# An Antibody Fv Against a DUF1687 Domain-Containing Protein

The target was a DUF1687 domain-containing protein. Its site was mostly helical, with a few adjoining loop residues, and brought together stretches that lie far apart in sequence. Every structure and effect described here came from computational prediction, and none was confirmed by experiment.

Target sequence: MFRFHKPLDTVTLFHKAGSPASMRVAALLKQVSAQATATATATEDQASDHSAQSAQQQQRAEFDLQITEDAPTPDQLKTILEYIGAPSVGAVIKGARTEAEALRTFKQKPDSFQWPLVVDWNNGRAAAGADESKILKMLNELNKEK

Starting antibody: VH: QVQLQESGPGLVKPSETLSLTCTVSGFSLRIDRVHWVRQAPGKGLEWLGVILYLLPPTYNTPFTSRLTISVDTSKNQFSLKLSSVTAADTAVYYCARQEDLSLDHWGQGTLVTVSS VL: EIVLTQSPDFQSVTPKEKVTITCRASQSVENYLHWYQQKPDQSPKLLIKHASTLLSGIPSRFSGSGSGTDFTLTINSLEAEDAATYYCQQGLYEPNTFGQGTKLEIK

Predicted starting complex, target first:
């Protein structure tokens, strides 16, 4: 237990149990997390092996997956809206067209929050909805842009 | 620009295996899910299956015993193999890219005729 | 398997009239219902995703509505170029499924 726990990037799934859309995203993220862990382990074992370089260049680094059934806090929601960007606020809060409208709507009507939502806190990105390609694009868009 | 292009033989004999390839550009097969859909002459669209690189494919129920979908990311290709074909498998075959659980870009389609 | 039933199967329409096509799902697909246009000898073209989101470059006379099980595609002033077959599709469940199609012709 000692020294094997290191800080990882945190990816949060805001999950609605019983939603087929949310369940497919949970399954995807668990699979991606398991693959990232397996690759990290294999790369360490194969550090003296030439083949490890090719696998390492093409995969998401290991991350801590947090699945919560709680809606975001107001501070979390503000951060999520900043990450996803003004054109996409309506994908997070149903009917909202601006960040200010989204925050106000959520306070008055918490069920306006749209499930599922995936947040990559360390890289400042979010993906709304259940599309695997969109979520994977968000997770794999590392260190390309500053 | 996103592009998909189907290729393969247009004529296949009954009981043989139909093999098609979709060559893609403008997006990554490592990230995007890709689908096969077919359309028999004068009929509607029939979903065949989907694949994402490194994950198991999913097939439509009638095809689970005959259909194989695979990806070769180094060639920017994914493929379809349908074994034991009959005249009922005569169709235009499309490949398509997934976006927001929809199919936003399609290949132009290739007609495969199953005939002796 | 989710069955999508479109109505009508066929409609002959005068230009500039309003056209309504419905799609009913056998169980809820939430908002993961999409609409495609297919002209003769062409691939399907995505018009609307997530029930109501119009794709870039699609004319504003097209709109979509609905959620759950009942969905509608509307063309508000039909043009001659809109003669095509229209399909709904659900992407939430695998296997994905398509409606049987609605063919629109111009009178």

Numbering runs sequentially along each chain and follows no antibody convention. Antibody residues carry the prefix VH or VL, and unprefixed residues belong to the target.

In the starting model, the VL loops lay against S19, P20, A21 and R24. CDR-H1 and CDR-H3 covered the stretch from A130 to K137, while CDR-H2 reached Q31, Q35 and L136. Each variant was a single edit to the current lead, which at first was the starting antibody.

## The VL acids and CDR-H2

The VL E94R variant looked like a large step backward in predicted binding. In CDR-L3, the glutamate had formed a salt bridge with R24 while lying near the like-charged E132. Arginine reversed the charge facing both, and the variant could not be placed reliably on the target. Loss of the pairing with R24 was a plausible cause, although no dependable new contacts were available to show it.

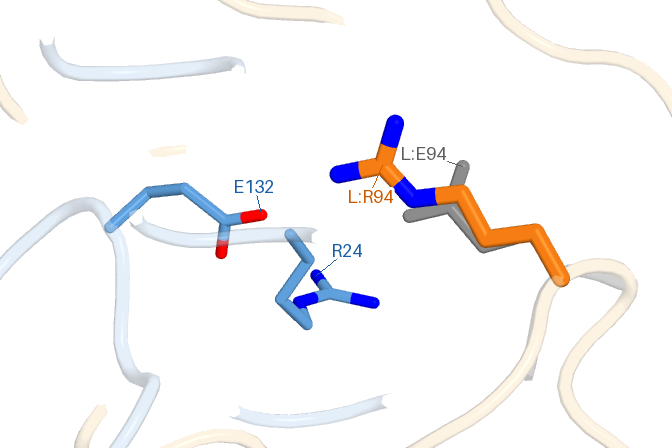
VL E94R is overlaid on the earlier pose beside R24 and E132, with the old side chain in gray, the new one in orange and target residues in blue. Each close-up shows one of several predicted models, with close polar atoms joined by dashes; the description keeps to bonds found in a majority of the models.

VH L54H, in CDR-H2, seemed to hurt predicted binding badly. The leucine had been linked to Q35 by a backbone hydrogen bond, and with histidine no trustworthy binding arrangement emerged. A rigid ring may have fitted poorly here, but the old contact did not explain so large a loss.

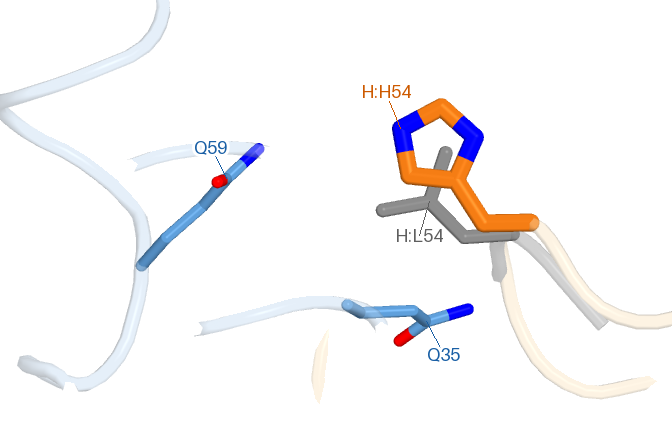
VH L54H is overlaid on the earlier pose near Q35 and Q59.

For VL E30K, predicted binding was sharply down. This CDR-L1 glutamate had formed a hydrogen bond with S19, whereas the lysine variant had no well-defined position on the target. A carboxylate can accept a hydrogen bond from a serine hydroxyl and a charged lysine cannot, which may have mattered. The starting antibody remained the current lead.

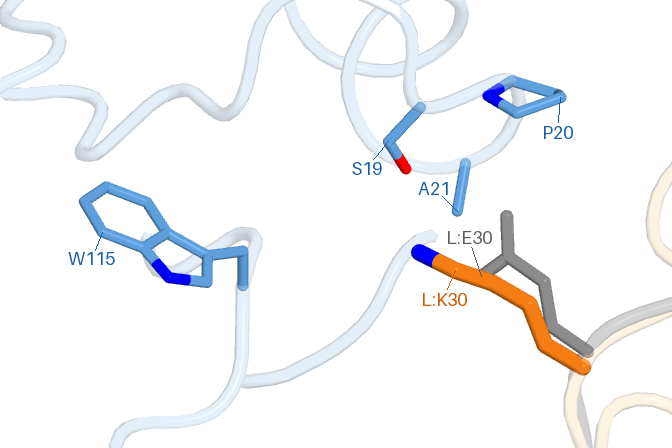
VL E30K is overlaid on the earlier pose near S19, P20, A21 and W115.

The VH L54Q variant looked like an improvement in the prediction and became the current lead. The backbone hydrogen bond to Q35 gave way to a glancing contact with Q56, and the antibody shifted on the target. New hydrogen bonds joined VH I31 and VH R33 to S133, and VL E30 to the backbone of A21. VH R33 moved away from the like charge of R24 but stopped resting on E132, and VH I31 left L136. Since the glutamine itself touched so little, the gain may have come from this rearrangement.

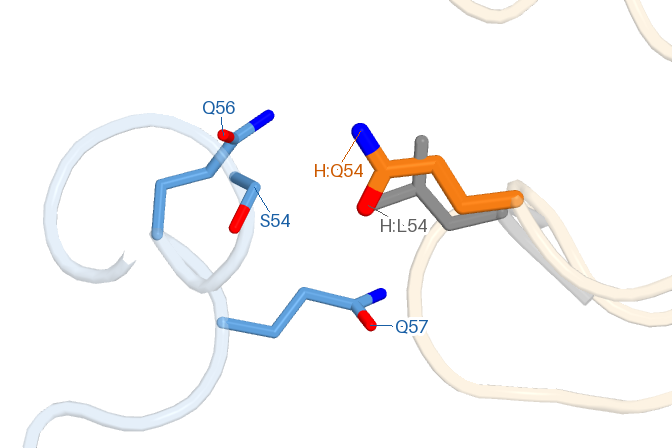
VH L54Q is shown near S54, Q56 and Q57, with the previous antibody overlaid on the new pose.

Next door, VH L55F seemed to help predicted binding, and it was carried forward with VH L54Q. In the current lead the leucine had no longer held any consistent contact, whereas phenylalanine lay against L28 and Q31. The pose moved again: VH I31 returned to L136, and VH R33 settled back against E132 and near R24, giving up a hydrogen bond to S133. L28 and Q31 sit about one helical turn apart, and a broad ring probably covered that surface better than leucine could.

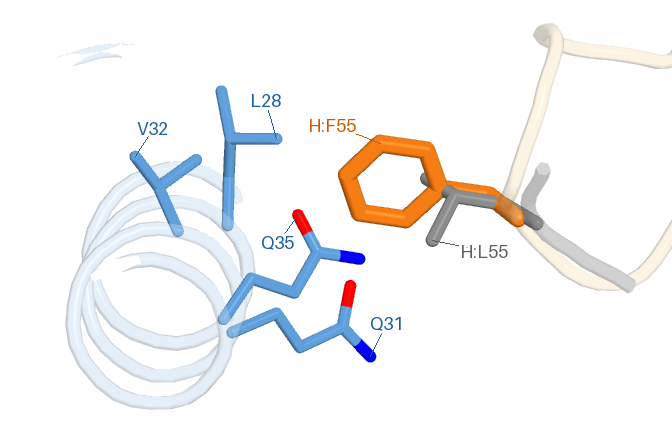
VH L55F is shown with L28, Q31, V32 and Q35, with the previous antibody overlaid on the new pose.

## The charged cluster of R24, D131 and E132

For VL E94V, computed binding fell steeply. Valine removed both the salt bridge to R24 and the negative charge near E132, and no reliable complex was obtained. Because a neutral side chain fared badly, as arginine had, the likelier common cause was the missing carboxylate. Any relief from repulsion by E132 appeared too small to compensate.

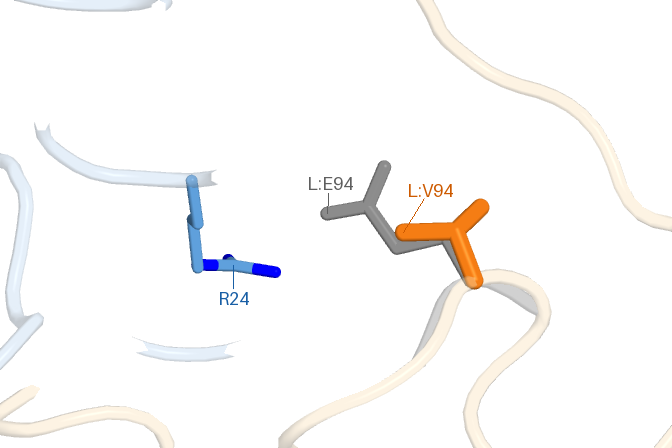
VL E94V is overlaid on the earlier pose beside R24.

The VH R33L variant looked like a major setback in the model. This CDR-H1 arginine had rested on E132 and formed a salt bridge with it, despite the nearby positive charge of R24. Leucine still lay against E132, kept the backbone hydrogen bond to S133 and added packing there, but it could not form the ion pair. The comparison suggested that the salt bridge was worth much more than the like-charge contact cost.

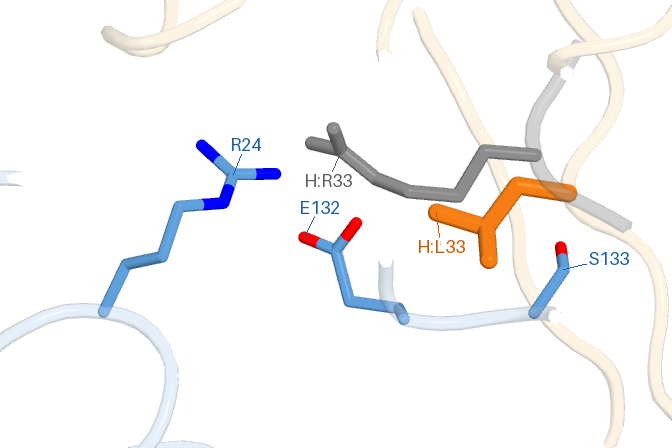
VH R33L is shown with R24, E132 and S133.

VH Q98S, in CDR-H3, seemed to weaken predicted binding greatly. Glutamine had hydrogen-bonded to D131 and E132, while the shorter serine only grazed S133. VH L101 also lost its backbone hydrogen bond to D131, and VH I31 lost its hold on L136. Serine is polar too, but it apparently lacked the reach to serve the acidic pair.

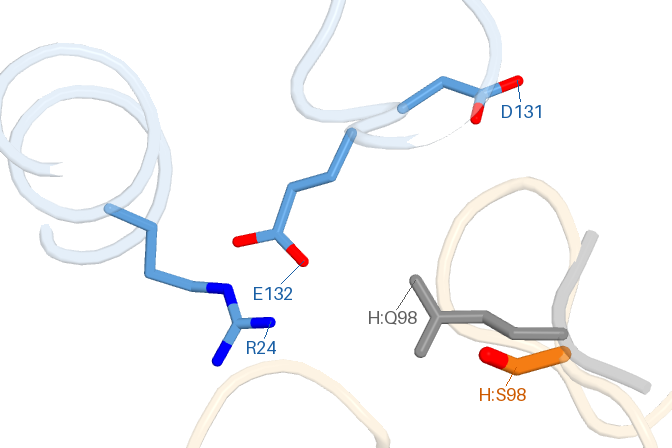
VH Q98S is shown with R24, D131 and E132.

## The helical faces at L28 and L136

For VH F55I, predicted binding was down, and phenylalanine stayed. Isoleucine made no lasting contact in place of the ring's packing on L28 and Q31. As the pose shifted, VH D100 met K134 and VL N31 hydrogen-bonded to Q114, but VH I31 and VH R33 lost their packing on L136 and E132, respectively. With both leucine and isoleucine trailing phenylalanine, hydrophobicity alone seemed insufficient at this position.

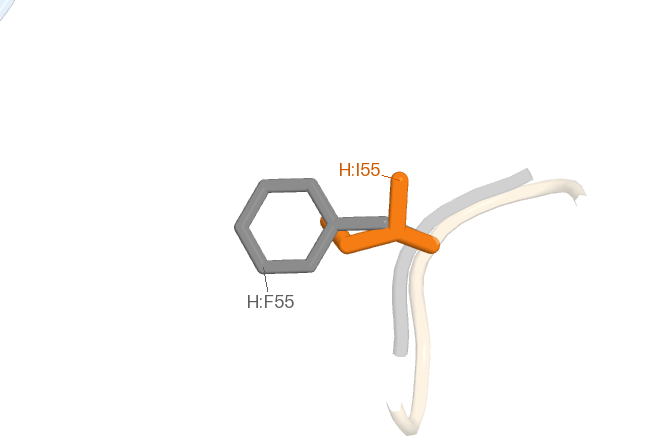
VH F55I is shown with the previous antibody overlaid on the new pose and no target residue near enough to draw.

The VH I31Y variant looked like a step forward in modelled binding and joined the two CDR-H2 edits in the current lead. Isoleucine had lain against S133, L136 and K137, with a backbone hydrogen bond to S133. Tyrosine left S133, kept L136 and K137, and extended along the helix to N140 and E141. That wider coverage apparently outweighed losses elsewhere, for VH R33 gave up its backbone hydrogen bond to S133, and VH Q98 its hydrogen bonds to D131 and E132.

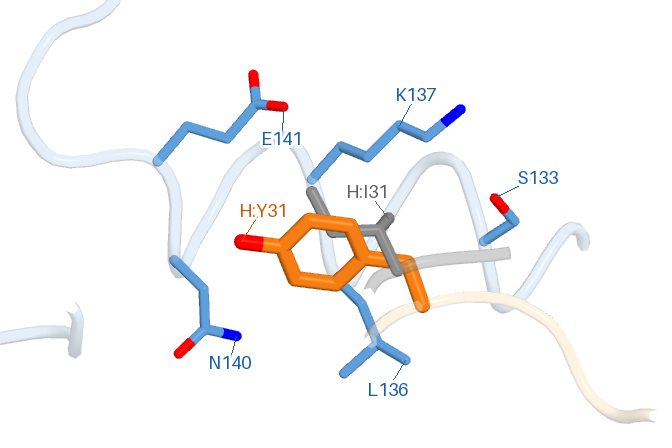
VH I31Y is shown with S133, L136, K137, N140 and E141.

## The VL contacts at R24 and S19

VL E94R, now made in the updated lead, seemed to hurt predicted binding severely. This time the contacts could be read: arginine formed a salt bridge with E132, but placed its positive charge beside R24, the glutamate's former partner. Elsewhere VH D100 traded packing on D131 for a salt bridge with K134. The new ion pairs did not make up the loss, which strengthened the inference that R24 needed an acidic partner here.

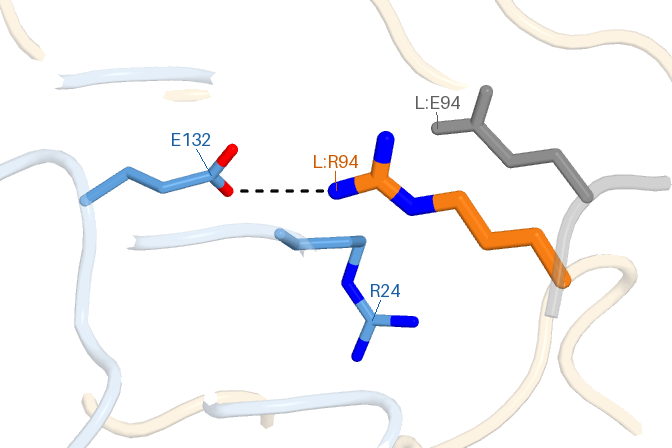
VL E94R is shown with R24 and E132.

For VL E30H, expected binding was far lower. The hydrogen bond to S19 disappeared, and histidine found no stable partner. Changes spread to VH, where VH D32 gained a salt bridge with K137 and backbone hydrogen bonds to S133 returned, while packing on E141 and D131 was lost. Together with the lysine result, this pointed to a preference for glutamate, although its modest contact did not fully account for the size of the effect.

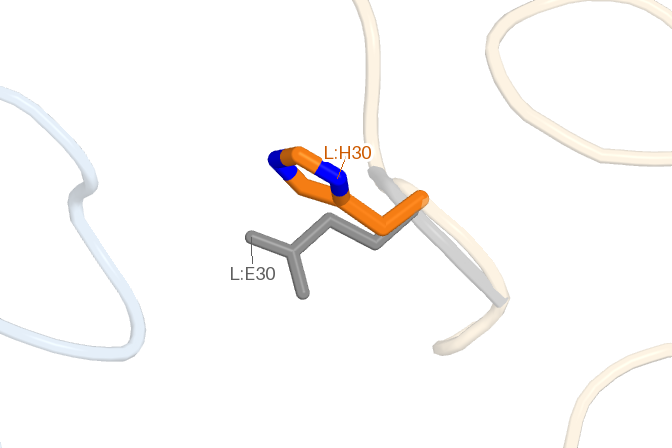
VL E30H is shown with the previous antibody overlaid on the new pose and no target residue within drawing range.

## CDR-H1 and CDR-H3 along the S133 helix

The VH D32E variant looked like a wash in the prediction and was not kept. Aspartate had hydrogen-bonded to S133. Glutamate, longer by a methylene group, rested against S133 and reached K137 to form a salt bridge. One polar interaction seemed to have replaced another of similar worth.

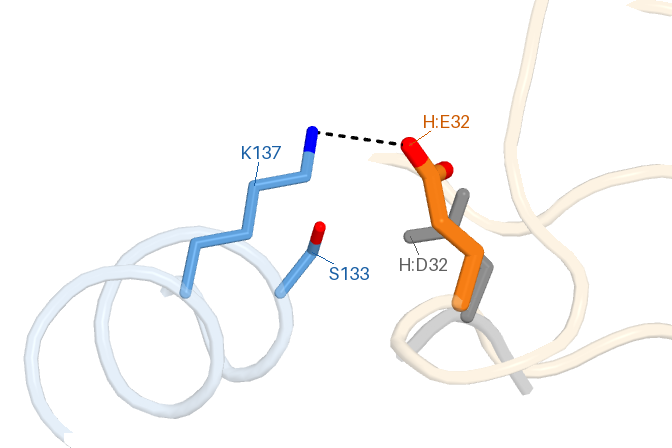
VH D32E is shown with S133 and K137.

VH Q98D seemed to hurt computed binding. In the current lead the glutamine only brushed R24 and E132, and aspartate held no regular contact at all. Nearby, VH D32 exchanged its hydrogen bond to S133 for a salt bridge with K137, and VH Y31 and VH R33 gained backbone hydrogen bonds to S133. Like serine, aspartate shortened the side chain, so reach may have been the shared problem. An extra negative charge near E132 could also have contributed.

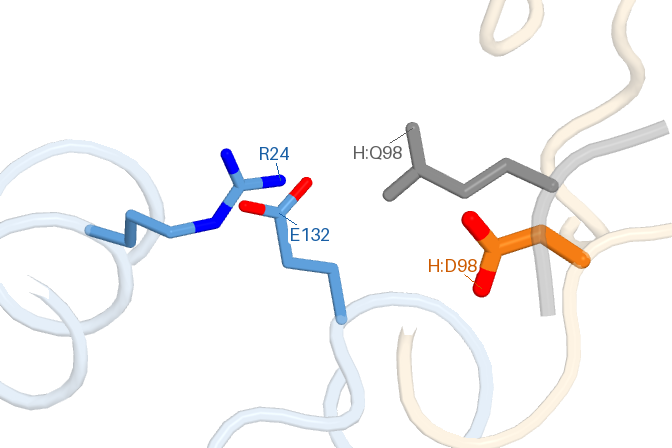
VH Q98D is shown with R24 and E132.

For VH Y31L, predicted binding was about flat, and tyrosine was retained. Leucine preserved the packing on L136, K137 and N140 and missed only E141. VH D32 again switched from S133 to K137, and several like-charge contacts were rearranged. An aromatic ring therefore appeared dispensable here, provided the side chain still covered the helix as far as N140.

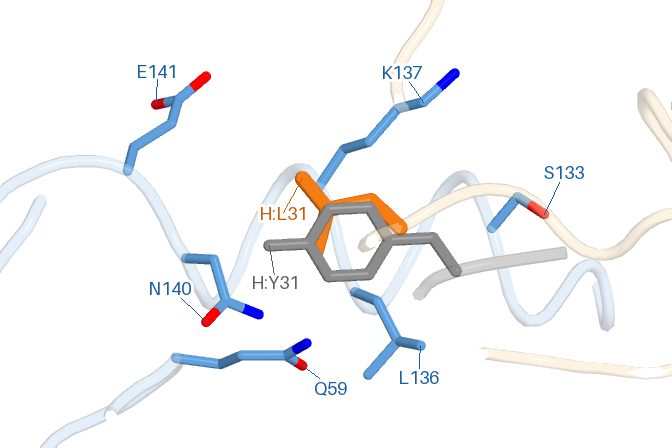
VH Y31L is shown with Q59, S133, L136, K137, N140 and E141.

The VH Y31Q variant looked like a step backward in predicted binding. Glutamine lay against L136 and K137 but lost N140 and E141. Its polar amide was probably a poorer neighbor for L136 and the aliphatic part of K137. The series also suggested a simpler pattern: tyrosine and leucine reached N140, while the less favored isoleucine and glutamine did not.

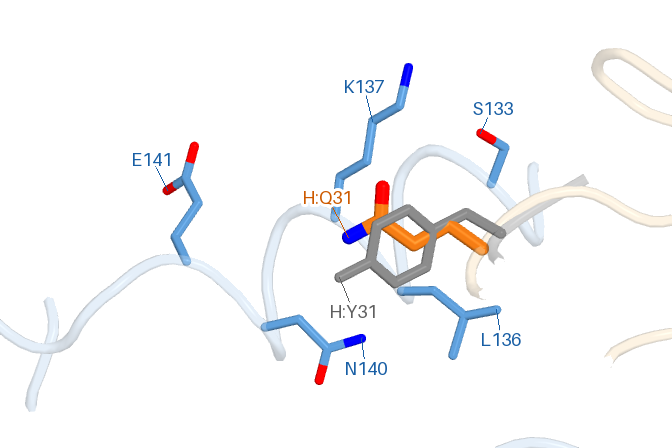
VH Y31Q is shown with S133, L136, K137, N140 and E141.

VH D32Y seemed to help predicted binding and entered the current lead. In place of the aspartate's hydrogen bond to S133, tyrosine lay against both S133 and K137 and hydrogen-bonded to K137. A tyrosine can cover a lysine's hydrocarbon stem while offering a hydroxyl as a polar partner, which may explain why it gained where glutamate had not. VH Y31 lost its contact with E141, another sign that this contact mattered little.

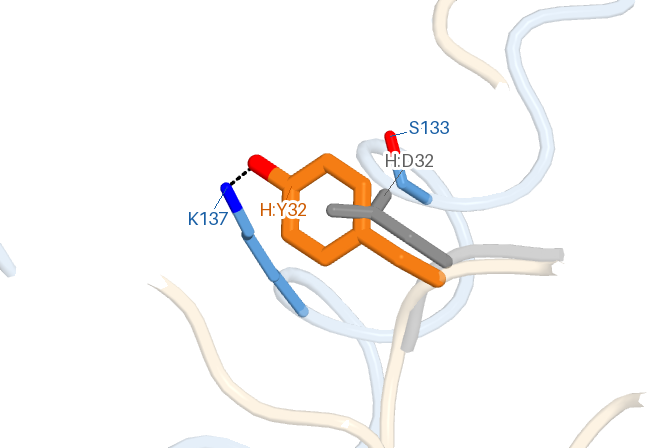
VH D32Y is shown with S133 and K137.

## The interface as a whole

The best design overall carried VH I31Y+D32Y+L54Q+L55F with VL unchanged, and it was predicted to bind far better than the starting antibody.

Final antibody: VH: QVQLQESGPGLVKPSETLSLTCTVSGFSLRYYRVHWVRQAPGKGLEWLGVILYQFPPTYNTPFTSRLTISVDTSKNQFSLKLSSVTAADTAVYYCARQEDLSLDHWGQGTLVTVSS VL: EIVLTQSPDFQSVTPKEKVTITCRASQSVENYLHWYQQKPDQSPKLLIKHASTLLSGIPSRFSGSGSGTDFTLTINSLEAEDAATYYCQQGLYEPNTFGQGTKLEIK

Its interface was modelled with confidence. VH Q54 now made a backbone hydrogen bond with Q35 and a further hydrogen bond with Q59, while VH R30 engaged Q58. Among the other unedited residues, VH L52 rested on L136, VH L101 on R24, and VL Y32, VL L92 and VL Y93 on the patch formed by P20 and A21.

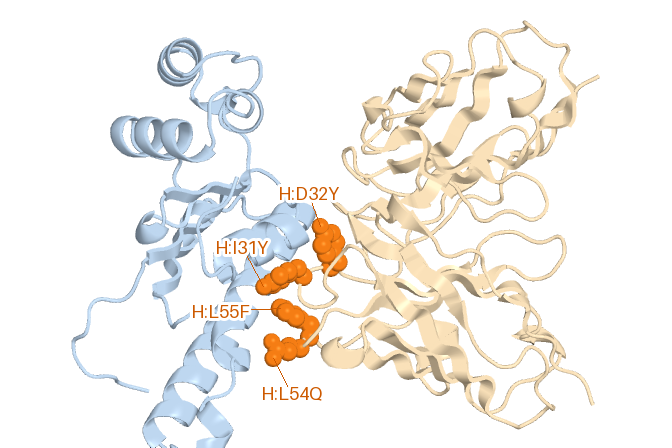
The whole final complex is shown with the target in pale blue, the antibody in pale orange and the side chains that differ from the start as orange spheres.

The predictions favored a binder that gave each of the target's neighboring opposite charges its own partner: glutamate at VL 94 for R24, and arginine at VH 33 for E132. They also favored glutamate at VL 30 and glutamine at VH 54 and VH 98, though the contacts explained these preferences less well. On the helices, they preferred an aromatic ring at VH 55 against L28 and Q31, tyrosine or leucine at VH 31 reaching from L136 to N140, and tyrosine at VH 32 against S133 and K137.

They argued against neutralizing VH 33 or VL 94, or reversing the charge of the latter, even where that removed a like-charge contact. Also disfavored were lysine or histidine at VL 30, histidine at VH 54, isoleucine at VH 55, glutamine at VH 31 and short polar side chains at VH 98.